# Fitting a minibinder to a helical surface of mixed chemistry

How do you grip a helix whose greasy patches lie among charges and amides? That was the chemical problem at this site, where leucines, an isoleucine and tyrosines shared a surface with glutamates, glutamines, lysines and an arginine. A binder had to cover the nonpolar parts while accommodating their polar neighbours.

Our target was a type I restriction modification DNA specificity domain-containing protein from Oscillospiraceae, possibly a single domain of it.

Target sequence: MKLTKLAAVKTGLVLSRKEAKTTDKSWEYRQLNLKAVNDDGTINTDETIPFYASEELSPNYLTQVGDIVVKTSEPYTAAYITEEYTGLVIPSHFVVVRVDITKALPQYIAWYLNKDRIKKAFRMSCTGMLKQIKPTMVGETEIKLPSLERQRQVVELYNISRQEIVLLERQIRQKEAYYKALINKVNRM

Starting minibinder, 67 residues: SRLARILRRHLAAQKRTTRQITRQFEAYLRRAKGNPEVEELRAAHDEFLELAERQQGRLERFIRRLE

This is the structural model for those sequences.
């Protein structure tokens, strides 16, 4: 079934339309800039930047728990919004996917949108030199939706796999520290 | 199931690799006891061990539900 049967799909805020002229008469937010969304779908809040709005923004322009934000440019990363990442202004460099939780698990949909096959389809659908995707391209994605139980199993194993990847990255750092010490020892023989 | 057997072999391999690297690093930490830089590395290593045990336990429980 098409993603639009499971979710509302729209573009983020064109920031210039709501930007304040001065910070003295503004509403302060932080924006989810592209740098804040890592290629692995994690979010680095230290990379967010301020945004001073000319008015109080509708909650629809802000990240909410369960949102999926999809980068409009390569690698088209889909990031799943957890409670700790709420309240960020979503710029128009993202497509926002708000899943109907009675129909599908949002985290399953985020995982599905990050599949290599889906990203390849986005790349092949782009005709411009900038290779940017639009909400309609995201919304037309065909989802073969399994039972909720299978969706939970997929998400669970995915999360377990990501935890192992983090552990492997820590092991790389440990091995680097170990060899650094050994090499220094050789140097001072 | 087949998937359960594949995942169990993977878990066993993961545990072996983790133990091998951990033993080498722990020996280094013991020899360098008292060095302030080493104490920071020890704290990070302790956190690594806790996270590794937790992740491996989650995978073990997932596998059991498939068996």
């Amino acid at each position: 079934m098409k993603l639009t049967k499971l979710a509302a799909v729209k573009t983020g805020l064109v920031l210039s339309r709501k930007e304040a002229k001065t910070t003295d008469k503004s509403w302060e937010y932080r924006q989810l800039n592209l740098k804040a969304v890592n290629d692995d779908g994690t979010i680095n809040t230290d990379e967010t930047i301020p945004f001073y709005a000319s008015e109080e923004l509708s909650p629809n322009y802000l990240t909410q728990v369960g949102d999926i934000v999809v980068k409009t440019s390569e690698p088209y990363t889909a990031a799943y919004i957890t409670e700790e990442y709420t309240g960020l202004v979503i710029p128009s460099h993202f497509v926002v996917v708000r899943v109907d939780i009675t129909k599908a698990l949002p985290q399953y949909i985020a995982w599905y949108l990050n599949k290599d096959r889906i990203k390849k389809a986005f790349r092949m659908s782009c005709t411009g030199m900038l290779k940017q995707i639009k909400p309609t391209m995201v919304g037309e994605t065909e989802i073969k939706l399994p039972s909720l139980e299978r969706q939970r199993q997929v998400v669970e194993l995915y999360n377990i796999s990501r935890q192992e990847i983090v552990l492997l990255e820590r092991q790389i750092r440990q091995k680097e520290a170990y060899y650094k010490a050994l090499i220094n020892k050789v140097n001072r023989m | 199931s087949r998937l359960a057997r594949i995942l169990r072999r993977h878990l066993a391999a993961q545990k072996r690799t983790t133990r091998q690297i951990t033993r080498q690093f722990e020996a280094y930490l013991r020899r360098a006891k008292g060095n302030p830089e080493v104490e920071e590395l020890r704290a990070a290593h302790d956190e690594f061990l806790e996270l590794a045990e937790r992740q491996q336990g989650r995978l073990e429980r997932f596998i059991r539900r498939l068996e």

Every structure and binding outcome here was computed, and none was measured. The binder met the target with two helices. A script chose the swaps, and each variant was built on and compared with the best design so far, which I'll call the reference.

## R31->V and N35->S

For this variant, we expected stronger binding than for the starting design. On the binder's first helix, R31 had held a positive charge near the target's K185, whereas valine rested against that lysine. Relief of repulsion was a plausible explanation, though the swaps were not tested separately. Loop position 35 made no steady contact before or after.

Elsewhere, the binder's Q14 and Q24 gained hydrogen bonds to the target's E164 and K175. Both swaps went into the reference.

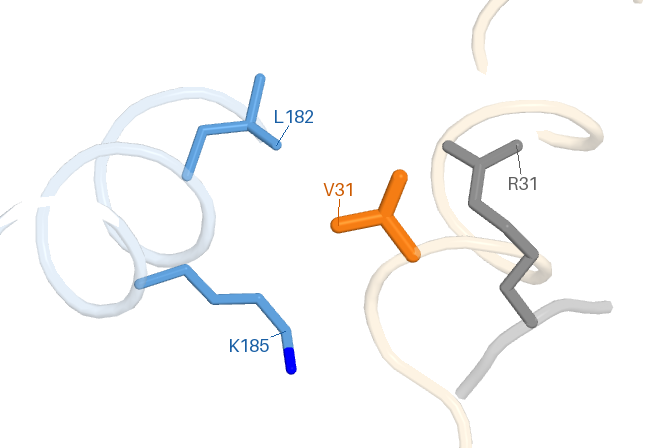
R31->V beside the target's L182 and K185, with the old binder laid onto the new pose, the old side chain gray, the new one orange and target residues blue. Throughout, dashed lines are the polar contacts of just the one model drawn; a bond that most other predictions lack is treated as absent in the text.

## A52->W and F62->A

This pair appeared detrimental to predicted binding. On the second helix, A52 had touched the target's L167, and F62 had covered Q153, E156, L157 and I160. The variant could not be placed reliably on the target, so its new contacts were unknown. Tryptophan might have crowded one spot, or alanine left another bare. The reference stood.

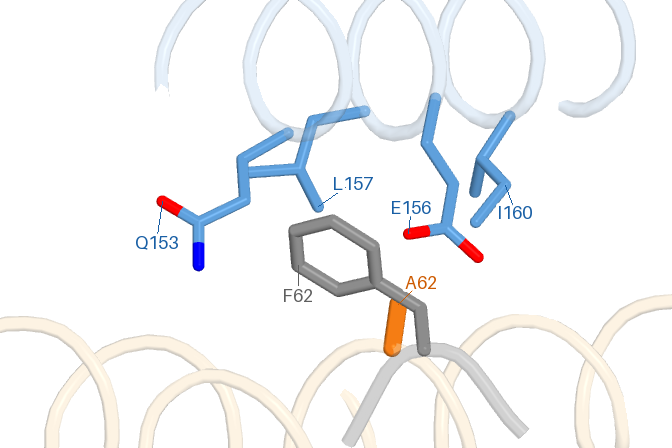
F62->A with the target's Q153, E156, L157 and I160.

## H10->S and Q55->E

At a glance, these swaps seemed to hurt modelled binding badly. The binder's H10 had hydrogen-bonded to the target's E164. Q55, on the second helix, had bonded to the backbone of the target's I160 while lying against Q163, E164 and L167.

Again, no trustworthy arrangement emerged. Glutamate would have put a negative charge beside E164, and serine might have been too short to reach it, but either explanation was an inference. Neither swap was kept.

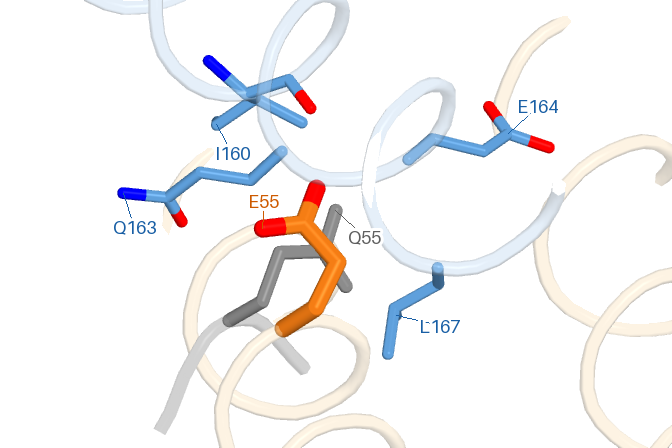
Q55->E with the target's I160, Q163, E164 and L167.

## F62->Y

This change hurt binding in the prediction. Tyrosine kept phenylalanine's contacts with the target's Q153, E156, L157 and I160, and added a hydrogen bond to the Q153 backbone. The contacts therefore didn't explain the loss, although a hydroxyl can cost more to pull out of water than its new bond repays. F62 stayed.

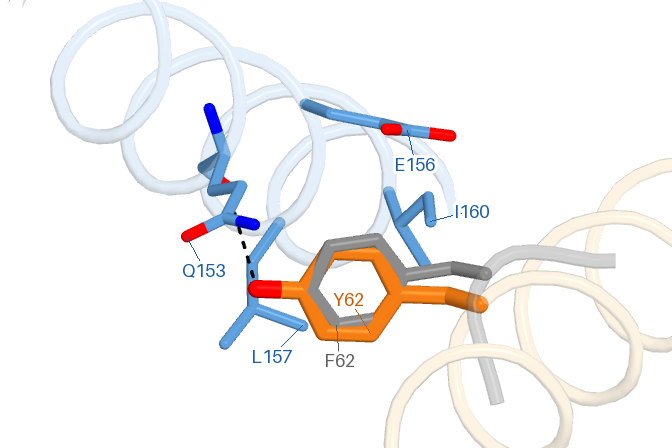
F62->Y with the target's Q153, E156, L157 and I160.

## Y28->W

Here the computed call was essentially unchanged binding. On the first helix, Y28 had lain against the target's Y178 and A181, while tryptophan touched only Y178. The larger ring was apparently tolerated but offered no advantage, so the reference kept tyrosine.

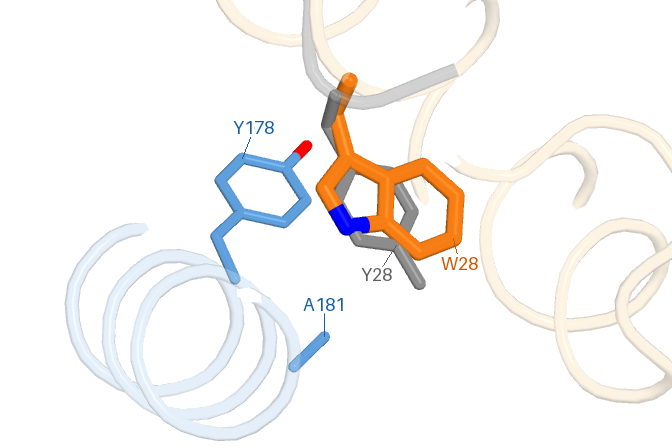
Y28->W with the target's Y178 and A181.

## I21->S and F25->K

In the modelled complex, these first-helix swaps reduced affinity. Serine replaced isoleucine's packing against the target's Q171 with a hydrogen bond, and position 25 had no steady partner either way. The binder's L51 and A52 also lost touch with the target's R170 and L167. Giving up nonpolar bulk might have loosened the fit, and the pair was dropped.

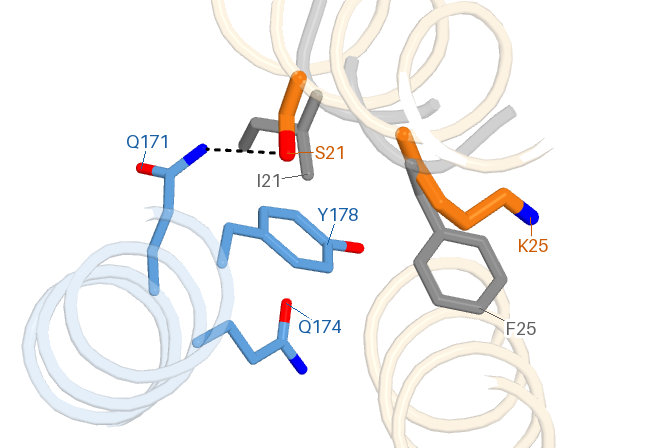
I21->S and F25->K with the target's Q171, Q174 and Y178.

## H10->R and Q55->Y

We expected this variant to bind about as well as the reference. Arginine turned H10's hydrogen bond with the target's E164 into a salt bridge. Tyrosine lay along I160, Q163, E164 and L167, bonding to E164 instead of the I160 backbone.

Meanwhile, the binder's L7 reached the target's L157, but Q14 lost its hold on E164. Gains and losses perhaps cancelled, and the reference remained.

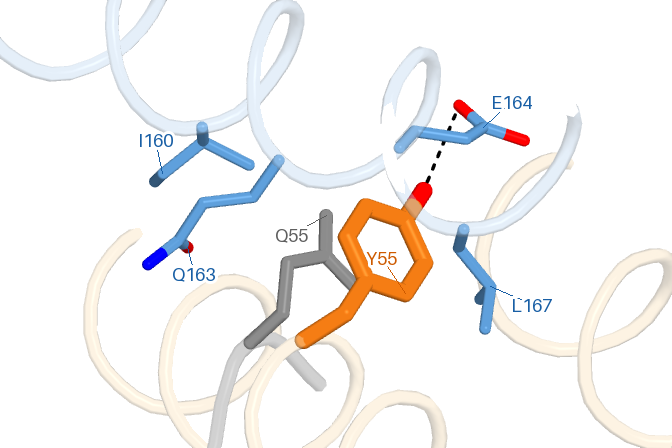
Q55->Y with the target's I160, Q163, E164 and L167.

## I21->F

This swap appeared highly beneficial to predicted binding. Isoleucine had reached only the target's Q171, whereas phenylalanine spread across Q171, Q174, K175 and Y178. The binder's F25 also met Y178, and H45 bonded to Q174.

Notice that glutamine and lysine carry methylene groups beneath their polar tips. Together with Y178, these probably made a good bed for a flat ring. The gain belonged to this swap alone, and F21 entered the reference.

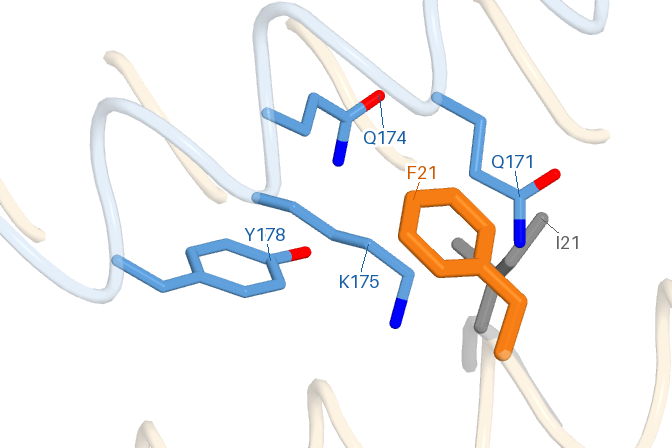
I21->F with the target's Q171, Q174, K175 and Y178.

## F21->M and F48->L

A first look suggested that this pair greatly weakened modelled binding. Methionine retained the target's Q171 and Q174 but lost K175 and Y178. On the second helix, leucine touched Q171, where F48 had touched L167. Aliphatic chains seemed poor substitutes for these rings, though I couldn't divide the blame. Both phenylalanines stayed.

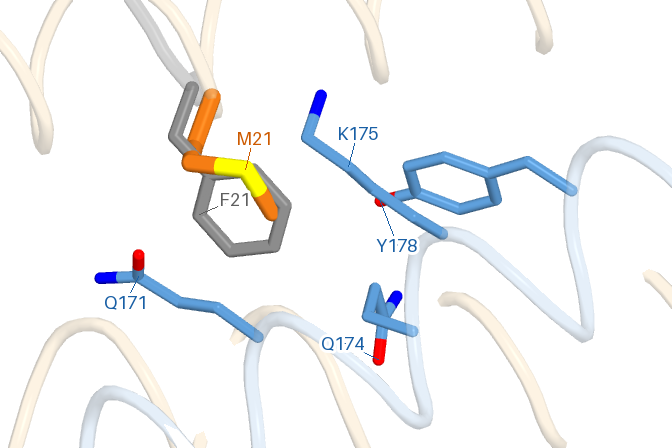
F21->M with the target's Q171, Q174, K175 and Y178.

## L51->I and L59->M

These second-helix changes hurt predicted binding. Isoleucine kept L51's contact with the target's R170 and added L167, while methionine kept L59's contact with I160 and added L157. However, the binder's Q14 lost its hydrogen bond to E164. That loss, or isoleucine's lower preference for helices, might have outweighed the extra contacts. We kept the reference.

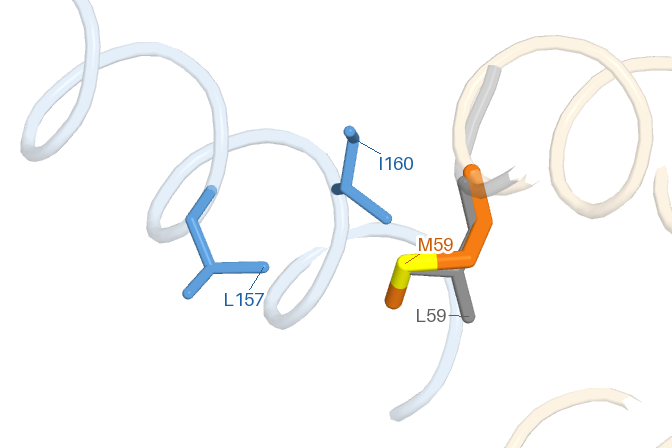
L59->M with the target's L157 and I160.

## Q14->M and Y28->F

The computed verdict on this pair was much weaker binding. On the first helix, methionine still touched the target's E164 but could not reproduce glutamine's hydrogen bond. Phenylalanine preserved Y28's contacts in this reference, with Y178, A181 and L182.

The binder's H45, A52 and R58 also lost interactions, suggesting a wider disturbance that couldn't be assigned to either swap. Both were discarded.

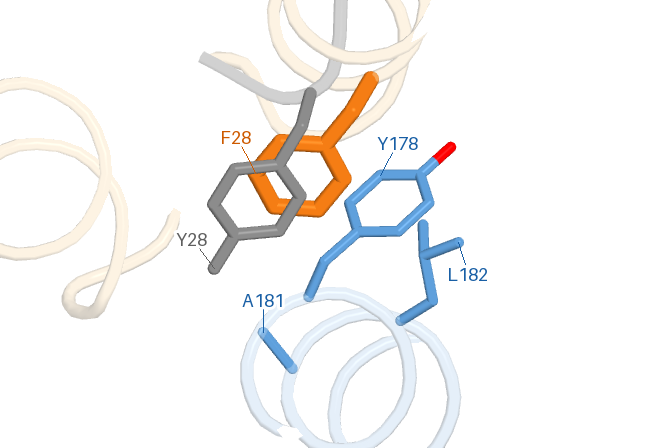
Y28->F with the target's Y178, A181 and L182.

## T17->N and L59->F

For the modelled complex, this pair enhanced affinity. On the first helix, T17 had only grazed the target's Q171, but asparagine hydrogen-bonded to it, amide to amide. F59 lay against I160, as leucine had, perhaps covering it better.

The binder's L41 gained contact with the target's A177, while H10 and H45 lost their hydrogen bonds, which thus seemed dispensable. The swaps joined the reference together, their separate contributions unknown.

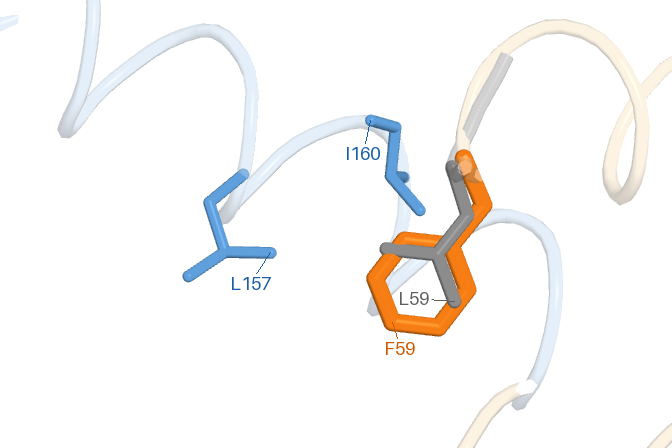
L59->F with the target's L157 and I160.

## Q14->Y and F21->Y

We expected far weaker binding from this variant than from the reference. Y14 touched the target's E164 without glutamine's hydrogen bond. Y21 kept Q171 and K175 and bonded to Q174, but no longer lay against Y178. The binder's N17 also lost its bond to Q171. New hydrogen bonds from H10 and the A44 backbone apparently didn't compensate, and neither swap was retained.

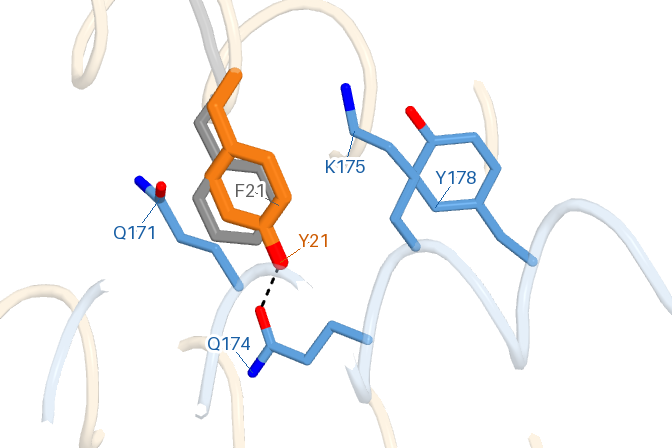
F21->Y with the target's Q171, Q174, K175 and Y178.

## F21->Y and F62->Y

This combination appeared to weaken predicted binding. Y21 again gained a bond to the target's Q174 and lost Y178, while Y62 kept its neighbours and bonded to the Q153 backbone. The binder's V31 and L41 slipped away from the target's L182 and A177.

Since F62->Y had been unfavorable alone, Y21 could not be singled out. The reference held.

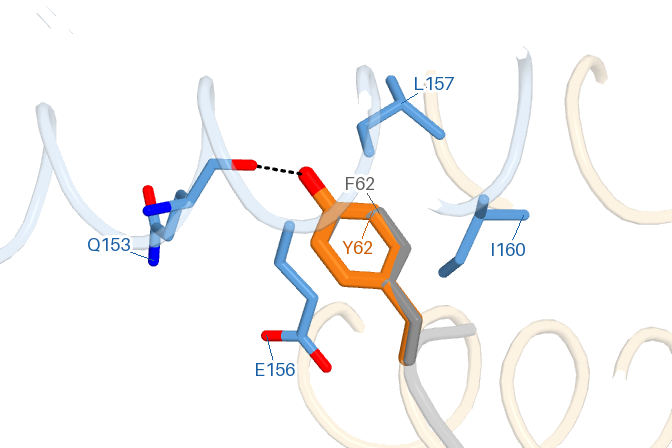
F62->Y with the target's Q153, E156, L157 and I160.

## Q14->K and Q24->M

On a quick reading, these first-helix swaps seemed very damaging to modelled binding. Lysine still touched the target's E164, with a salt bridge in place of glutamine's hydrogen bond. Methionine kept Q24's contacts with K175 and Y178 and added Y179. Those contacts looked reasonable and did not account for the result. Both glutamines stayed.

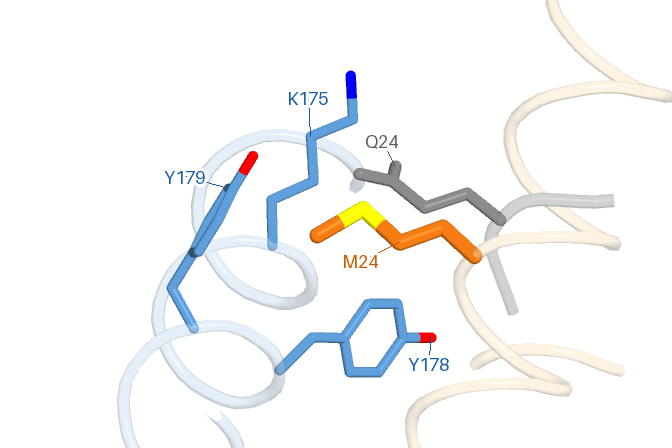
Q24->M with the target's K175, Y178 and Y179.

## The resulting design

The best design carried T17->N, I21->F, R31->V, N35->S and L59->F. It was predicted to bind far better than the start, with a confidently modelled interface.

Final sequence: SRLARILRRHLAAQKRNTRQFTRQFEAYLRVAKGSPEVEELRAAHDEFLELAERQQGRFERFIRRLE

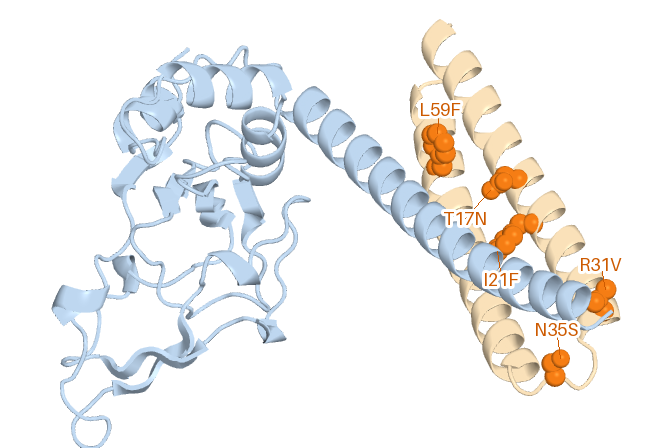
The final complex, with the target pale blue, the binder pale orange and side chains that differ from the start as orange spheres.

## What this target wanted

Above all, the predictions favored phenylalanine at binder position 21, spanning the target's Q171, Q174, K175 and Y178. They also favored phenylalanine over tyrosine at 62, and accepted either tyrosine or tryptophan at 28. The binder's F48 and F59 covered the target's L167 and I160, while neutral V31 sat by K185, although none was tested alone.

Among polar residues, the preferred design placed the binder's Q14 against the target's E164, N17 against Q171 and Q55 by the I160 backbone. The binder's E47 and R65 formed salt bridges with R170 and E156, but were never varied.

The predictions argued against shrinking the binder's phenylalanines, placing like charges near the target's E164 or K185, or replacing the binder's Q14, though these warnings all came from paired swaps. Nor did an extra hydrogen bond or salt bridge guarantee a gain. What the models favored was broad aromatic coverage, with amides placed to meet the target's polar groups.